Mutations in a nanobody modelled against a Phenylobacterium globin

The starting design was a nanobody (VHH) of 119 residues, modelled with its three binding loops, CDR1 to CDR3, against helices and adjoining loops of a globin from Phenylobacterium. All structures were computed, and each effect on binding described here came from a calculated assessment of the interface rather than from an experiment. Residues were numbered sequentially along each chain, without an antibody numbering scheme.

Target sequence: MSQAADTAPKPITPYQALGEEVGVRALAEAFYDAMEREPSLAALRAMHGADLTPMKARLADFLIGWTGGPPVYSARHPGRPCVMSAHAPFPIGAEAASQWLACMKIALDEVGAEPALRKLLEPAFERMCQGLRSR

Starting nanobody sequence: EVQLLESGGGLVQPGGSLRLSCAASGRIDKMARMAWFRQAPGKERELVSEIKRIGPIKYADSVKGRFTISRDNSKNTLYLQMNSLKPEDTAVYYCNAGRTRSGETYDYWGQGTLVTVSS

This is the structural model for those sequences.
């Protein structure tokens, strides 16, 4: 018996909870700022070129669609797969994948993501990272 | 270290409007949150409004629909637009900012600006 479906308020997407495009871009920016800053993320950082600016845009555009926003990644980045090997054509080792997740948790903390939003997103990011390692 | 400096307080009649500004000495786009608090005589400091780097804007129930928080990252300035002011809004208004970095949380407070709503 599902009485919630008849009277429930419309749920908001994680995209909306993040503050839409502006918020998702802030998260992507915090992600790469943490990667540049934290010594514990050195293996992950070493897999990137000197200029992280293109990577900030790519991550933001992927996350917009992934969190429930408009699916802008393929149109803005033609020729790149929509798989979250977002650092794209280079291989991801187990250490780098673990650091990717840690980096995202730091970014969520630093942008002030509410505990409920983190509880929703962190397991989803963890599953994404596991898929990157499974091939 | 970030310094916050409020301005725009003053004396206003009931029903009037004021706009408070909070100028920051550093980048406000990196703050996890910024907020306005107020403290009326004999009362505890209370949250008026909060804007986070991500997430929804919050307002105290007593000011919803009358007050609007906003920020201009290019000017490193937080604003509070106060409309339909009531004598109960009389208080010292404080700017507050919070930053989380490398697991540590840092809070910054301004000196306050007085708002008096009186006939």
């Amino acid at each position: 018996m599902s009485q919630a479906a008849d009277t429930a308020p419309k749920p908001i997407t994680p995209y909306q909870a993040l503050g839409e495009e502006v918020g998702v871009r802030a998260l992507a920016e915090a992600f790469y700022d943490a990667m540049e800053r934290e010594p514990s993320l050195a293996a992950l950082r070493a897999m990137h070129g000197a200029d992280l600016t293109p990577m900030k845009a790519r991550l933001a555009d992927f996350l917009i669609g992934w969190t429930g926003g408009p699916p802008v990644y393929s149109a803005r980045h033609p020729g790149r797969p929509c798989v979250m090997s977002a650092h794209a054509p280079f291989p991801i080792g187990a250490e780098a994948a673990s650091q990717w997740l840690a980096c995202m948790k730091i970014a969520l903390d630093e942008v002030g993501a509410e505990p409920a939003l983190r509880k929703l997103l962190e397991p989803a990011f963890e599953r994404m990272c596991q898929g990157l390692r499974s091939r | 270290e970030v310094q916050l400096l409020e301005s725009g307080g003053g004396l206003v009649q009931p029903g009037g409007s004021l706009r408070l500004s909070c100028a920051a000495s550093g980048r406000i786009d990196k703050m996890a949150r910024m907020a306005w608090f107020r403290q009326a005589p004999g009362k505890e400091r209370e949250l008026v409004s909060e804007i986070k780097r991500i997430g929804p804007i919050k307002y105290a129930d007593s000011v919803k629909g009358r007050f609007t928080i906003s920020r201009d990252n290019s000017k490193n300035t937080l604003y509070l637009q106060m409309n339909s002011l009531k004598p109960e809004d009389t208080a010292v208004y404080y700017c507050n900012a919070g930053r989380t970095r490398s697991g540590e949380t840092y809070d910054y407070w301004g000196q306050g600006t007085l708002v008096t709503v009186s006939s």

CDR2 made the widest range of contacts. Its I54 rested among target residues L18, G23, V111 and A113, its R53 lay against target V111, and its K52 and K58 formed salt bridges with target E114. In CDR1, K30 paired with target E29 and D33. In CDR3, T100 lay against target D109 and E110, and R101 against the similarly charged target R37, while S102 hydrogen-bonded to target E38 and, through its backbone, to target E110. All mutations were in the nanobody. Each variant was built from and compared with the best design so far, termed the reference.

The first variant combined R53Y and G55T in CDR2. R53 had lain against target V111, and G55 had only grazed target A17 and L18. The result was a large predicted loss, and the starting design remained the reference. The variant could not be placed on the globin with confidence, so its contacts were unknown. A rigid aromatic ring may have fitted poorly in place of a flexible arginine, or threonine may have crowded the turn of the loop, but the two effects could not be separated.

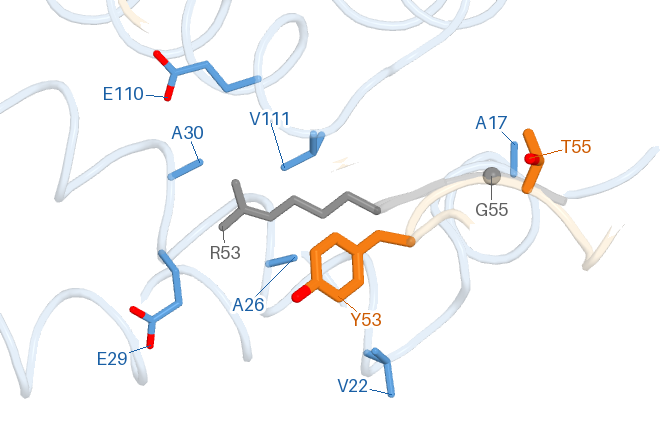
R53Y and G55T near target A17, A26, E29 and V111, with old side chains in gray, new ones in orange and target residues in blue. The close-ups each come from a single predicted structure, whose polar contacts are dashed; the description keeps to bonds found in a majority of the models.

K52R in CDR2 was paired with E104R in CDR3. K52 had formed a salt bridge with target E114, whereas E104 had no persistent contact with the globin. Together the mutations were predicted to stabilize the complex, and both entered the reference. R52 kept the salt bridge, lay against E114 and added a hydrogen bond to the backbone of target G112, while R104 made no lasting contact. The broad guanidinium group of arginine can serve a carboxylate and a backbone carbonyl at once, which offered a plausible explanation. However, E104R also made the nanobody more positive toward an acidic surface, and neither mutation was tested alone.

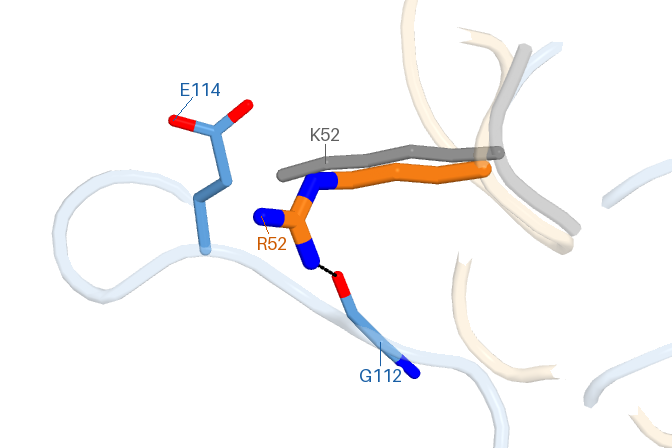
K52R beside target G112 and E114.

A32K placed a long, charged side chain in CDR1, where alanine had lightly touched target E110, V111 and G112. It was predicted to destabilize the complex greatly and was discarded. No reliable binding arrangement emerged. Although the acidic E110 nearby might seem to suit a lysine, this stretch of the target may have passed too close to accommodate a longer side chain easily.

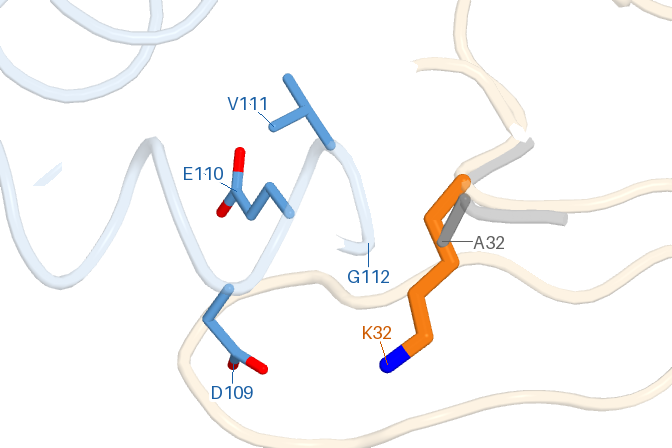
A32K alongside target D109, E110, V111 and G112.

P56E changed a CDR2 proline that had only brushed target A17. A large predicted loss followed, and the proline was retained. The model no longer settled on a convincing orientation, which so faint a contact did not explain. Proline restricts the backbone and may have held the loop in shape, and a new negative charge in the vicinity of target E114 may also have been unfavorable.

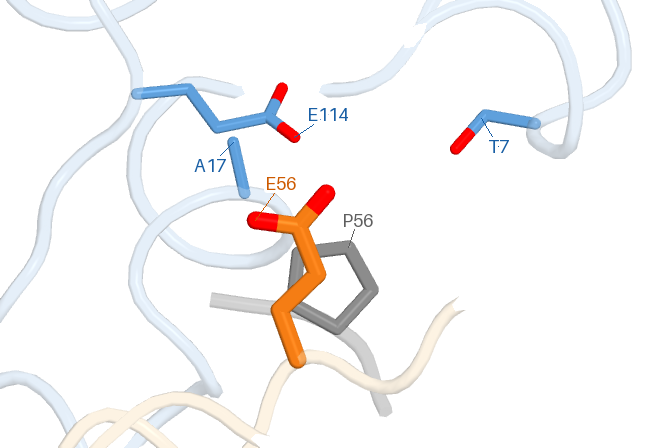
P56E with target T7, A17 and E114.

S102V replaced a CDR3 serine that, in the reference, hydrogen-bonded to target R37 and E38 and used its backbone to bond to target E110. The mutation was predicted to destabilize the complex severely and was not kept. The placement of the nanobody became uncertain. Valine lacks the hydroxyl group, but it also brings a branched, nonpolar group close to the backbone. Poor fit among these charged residues could therefore have mattered more than the missing hydrogen bonds.

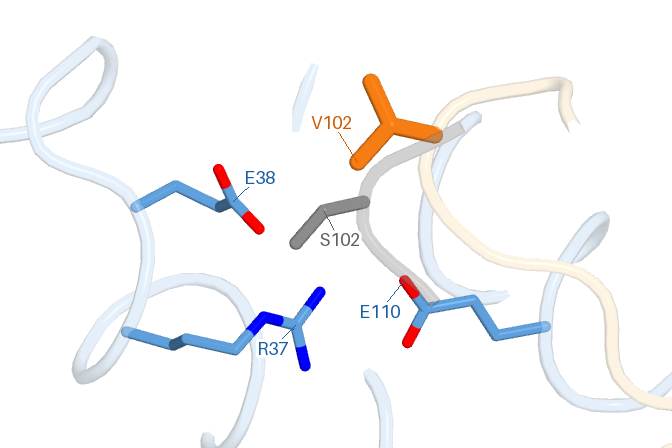
S102V among target R37, E38 and E110.

R101K altered the neighboring CDR3 residue, an arginine that had lain against target R37 with the two positive charges close together. Predicted binding was essentially unchanged, so the reference kept R101. K101 still rested against R37, and the charged groups were no longer in close approach. Lysine nonetheless left a positive residue beside a positive target residue, which may explain why the exchange brought no clear benefit.

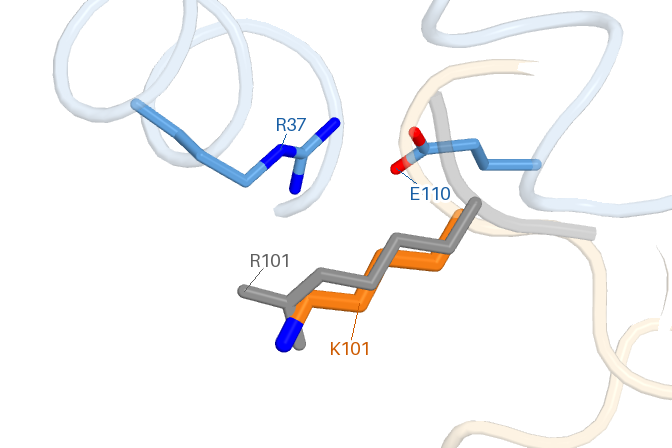
R101K next to target R37 and E110.

R53Y was then examined alone. In the current reference, R53 formed a salt bridge with target E29 as well as lying against target V111. This single mutation gave a large predicted loss and was dropped. No dependable model of the complex was obtained, showing that tyrosine could disrupt the prediction without G55T. Arginine probably suited the site because its aliphatic stem could cover a valine while its tip reached a glutamate, a combination that tyrosine could not reproduce.

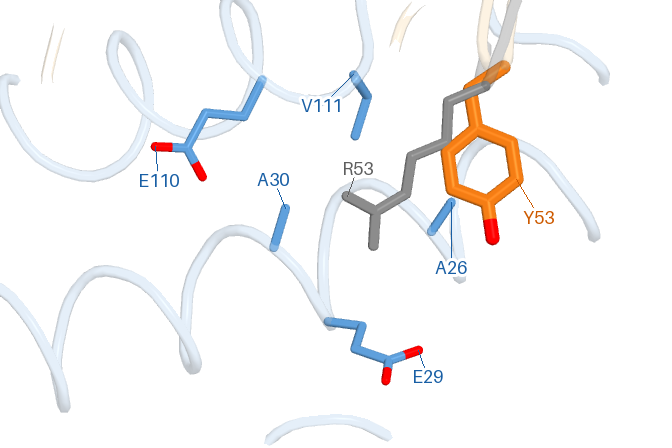
R53Y with target A26, E29, A30 and V111.

Another variant joined A32Y in CDR1 with K58N in CDR2. A32 had made glancing contact with target E110, V111 and G112, and K58 had paired with target E114. The pair was predicted to destabilize the complex strongly, and neither was adopted. The nanobody had no well-defined position on the target. Tyrosine may have been too bulky at position 32, and neutral asparagine could not maintain a salt bridge, so either change might have been responsible.

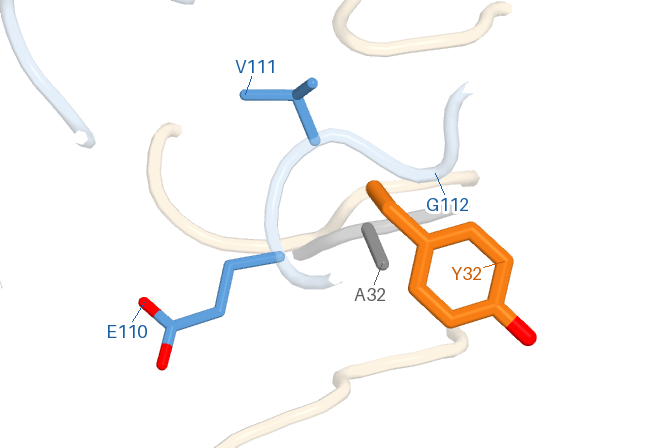
A32Y beside target E110, V111 and G112.

A32K was next combined with S102Q. The alanine had skimmed target residues 110 to 112, and the serine had hydrogen-bonded to target R37, E38 and E110. The outcome was a predicted loss, and the reference stood. K32 pressed against target V111 and G112, while Q102 kept only the backbone hydrogen bond to E110. Elsewhere, nanobody I54 lost its backbone hydrogen bond with target V111, and nanobody R101 lost contact with target R37. Lysine could thus be accommodated at position 32, though perhaps by displacing neighboring loops. The contacts did not explain why this pair fared less badly than A32K alone.

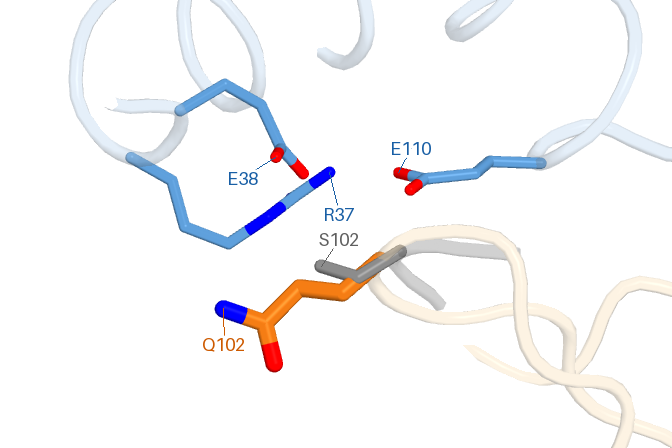
S102Q near target R37, E38 and E110.

A32H was tested with G55D. Both original residues had touched the target only lightly, A32 at E110, V111 and G112, and G55 at A17 and L18. A large predicted loss ruled the pair out. The modelled docking was too uncertain to yield contacts. Each mutation enlarged a very small residue close to the globin, so crowding was a reasonable, though unresolved, explanation. Light contact evidently did not guarantee room for a larger group.

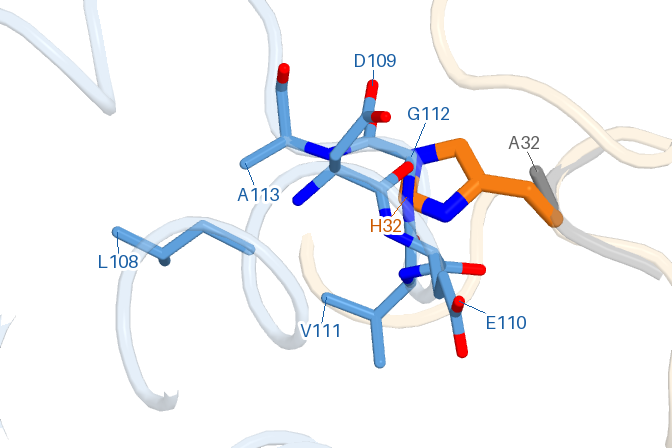
A32H near target E110, V111 and G112, with the variant laid onto the earlier design's pose.

R53K kept the positive charge at the CDR2 position where arginine had paired with target E29 and covered target V111. The substitution was predicted to destabilize the complex greatly, and R53 stayed. As with tyrosine, no trustworthy arrangement was found. Charge alone therefore appeared insufficient, and the site probably depended on the reach of arginine or the hydrogen-bonding geometry of its guanidinium group.

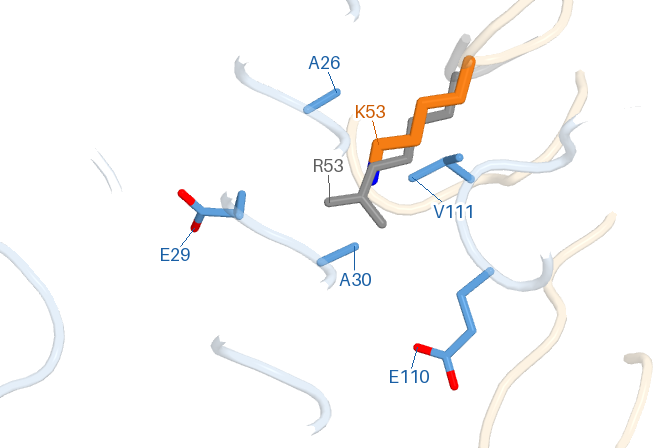
R53K with target A26, E29, A30 and V111.

R101I put a nonpolar side chain in CDR3 where arginine had rested against target R37, like charge near like charge. This produced a predicted gain, and the variant became the reference. I101 preserved the contact with R37 while carrying no charge. Given that lysine had made little difference, the likely benefit was full removal of the repulsion, together with a hydrocarbon surface suited to the aliphatic part of the target arginine.

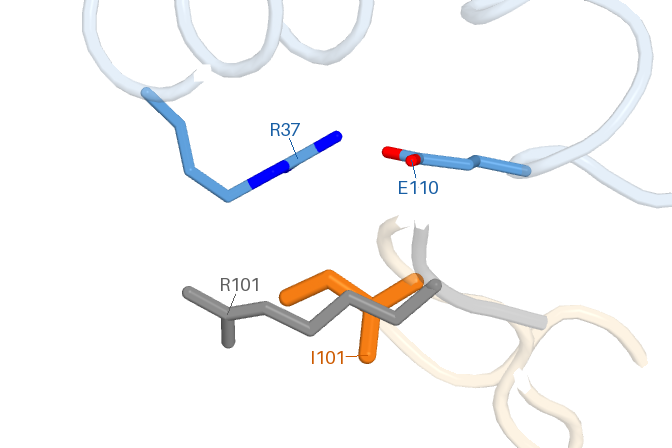
R101I next to target R37 and E110.

I54V shortened the hydrophobic residue of CDR2 by one carbon. I54 had nestled among target L18, G23, V111, A113 and L117, with a backbone-to-backbone hydrogen bond to V111. The mutation was predicted to stabilize the complex and was carried forward. V54 retained that bond and the same neighbors except L117. The contacts alone did not account for the gain, but the smaller residue may have let the loop sit more comfortably in a shallow pocket. In the new reference, nanobody G55 formed a backbone hydrogen bond with target L18.

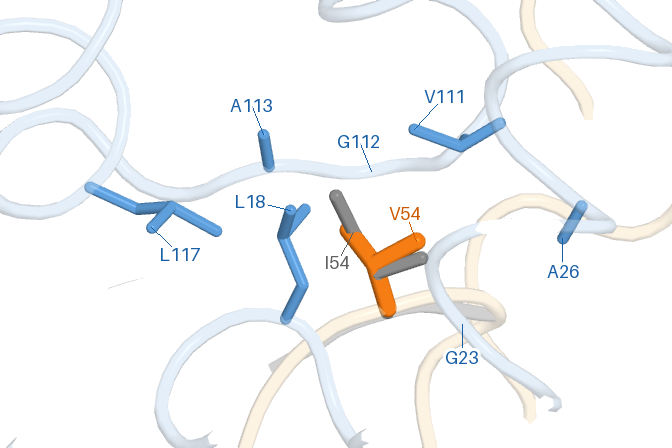
I54V among target L18, G23, V111, A113 and L117.

G98L added a side chain near the base of CDR3, where glycine had made no sustained contact with the target. There was no appreciable predicted change, and the mutation was not retained. L98 also stayed clear of the globin, so its extra hydrophobic surface presumably had nothing to contribute to the interface.

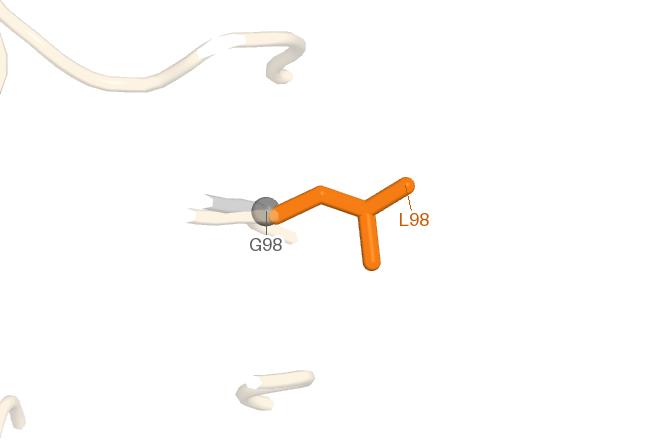
G98L, with no target residue close enough to be drawn.

V54A and G55V changed adjacent CDR2 residues. V54 had occupied the pocket lined by target L18, G23, V111 and A113, and the backbones of V54 and G55 had bonded to those of target V111 and L18, respectively. The variant showed a large predicted loss and was set aside. Its position on the globin could not be established. Alanine may have underfilled the pocket, while valine may have prevented the close backbone approach that glycine allowed. Their separate contributions were unknown.

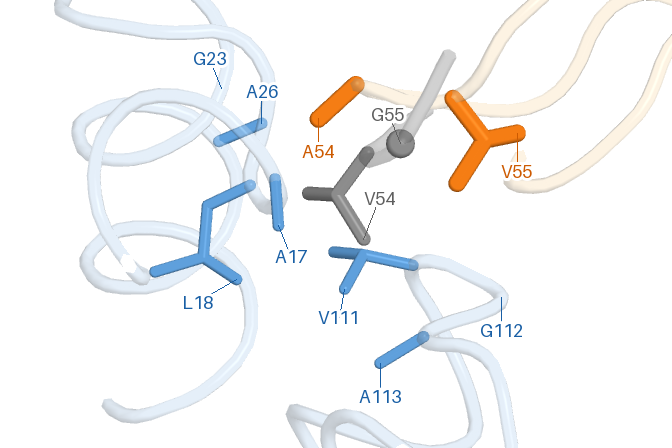
V54A and G55V near target A17, L18, G23, V111 and A113.

V54T in CDR2 was combined with S102Y in CDR3. The valine had filled the same nonpolar pocket, and the serine had hydrogen-bonded to target R37, E38 and E110. These mutations were predicted to destabilize the complex markedly, leaving the reference unchanged. Again, no credible binding mode was found. Threonine resembles valine in shape but would have placed a hydroxyl group among nonpolar residues, and tyrosine may have been too large for the serine site. Neither could be blamed individually.

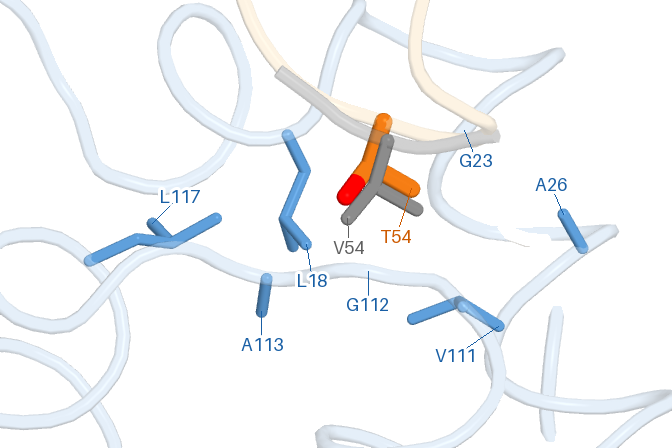
V54T among target L18, G23, V111 and A113, with the variant laid onto the earlier design's pose.

S102G and G103D were introduced together in CDR3. S102 had bonded to target R37, E38 and E110, and G103 had just reached target D109. Predicted binding stayed about level, and the pair was not adopted. G102 kept the backbone hydrogen bond to E110 but lost the bonds to R37 and E38. D103 made no stable contact, and nanobody R53 came to rest against target A26. The serine hydroxyl thus appeared dispensable in this setting, although compensating changes could not be excluded. This suggested that valine at position 102 had suffered from poor fit more than from lost hydrogen bonds.

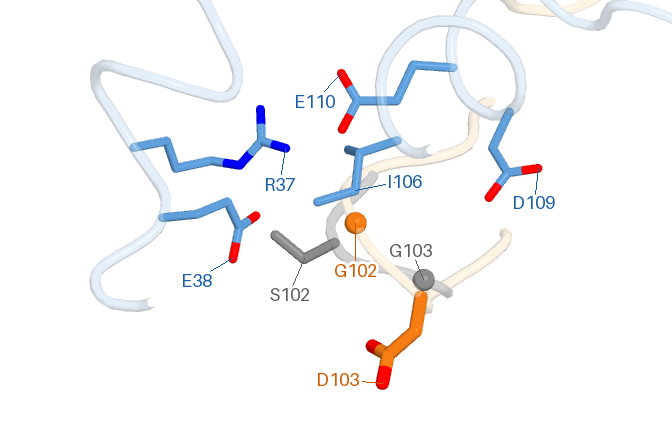
S102G and G103D near target R37, E38, D109 and E110.

R53Y was also paired with G103W. By this stage R53 hydrogen-bonded to the backbone of target A26, in addition to pairing with target E29 and lying against target V111, while G103 only grazed target D109. The combination gave a large predicted loss and was rejected. No well-supported complex was obtained. Because R53Y alone had behaved similarly in an earlier reference, loss of the arginine was probably sufficient, and the effect of tryptophan remained unknown.

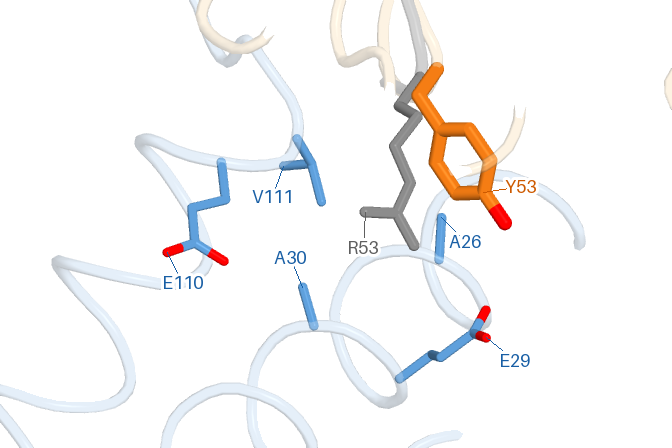
R53Y near target A26, E29 and V111, with the variant laid onto the earlier design's pose.

The best design overall carried K52R, I54V, R101I and E104R. It showed a large predicted gain over the starting design, and its interface was modelled with confidence.

Final nanobody sequence: EVQLLESGGGLVQPGGSLRLSCAASGRIDKMARMAWFRQAPGKERELVSEIRRVGPIKYADSVKGRFTISRDNSKNTLYLQMNSLKPEDTAVYYCNAGRTISGRTYDYWGQGTLVTVSS

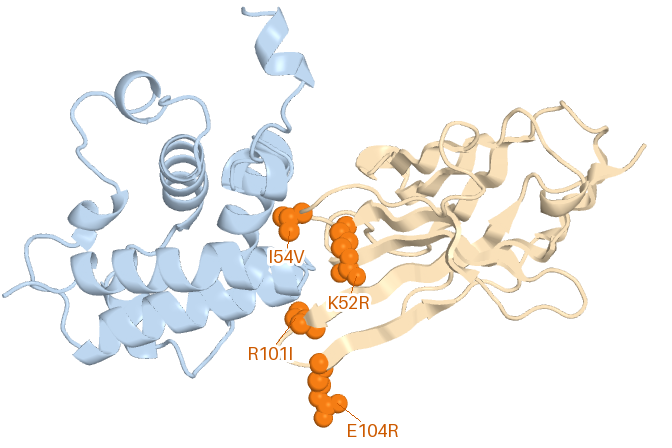
The whole final complex, with the target in pale blue, the nanobody in pale orange and the side chains that differ from the start as orange spheres.

Taken together, the predictions favored a compact hydrophobic contact surrounded by positive residues facing the acidic side chains of the globin. At nanobody position 54, valine suited the pocket of target L18, G23, V111 and A113 better than isoleucine, and the backbone at positions 54 and 55 bonded directly to the target backbone. Arginine was preferred over both lysine and tyrosine at position 53, where it engaged target A26, E29 and V111. Nanobody R52 and K58 paired with target E114, and R52 also reached target G112, although its benefit was seen only together with E104R. Nanobody K30 paired with target E29 and D33, and nanobody T100 lay against target D109 and E110, but neither was varied. Nanobody E50 remained close to the like charge of target E114 and was also untested.

Opposite target R37, the predictions favored an uncharged, nonpolar residue at nanobody position 101, followed by a small residue at 102 whose backbone could bond to target E110. They argued against a positive charge beside R37, against replacing nanobody R53 or P56, and against bulky or branched residues at 102. Every variant that enlarged nanobody A32 or G55 also gave a predicted loss, although G55 was never changed alone, so keeping these positions small was the better-supported choice.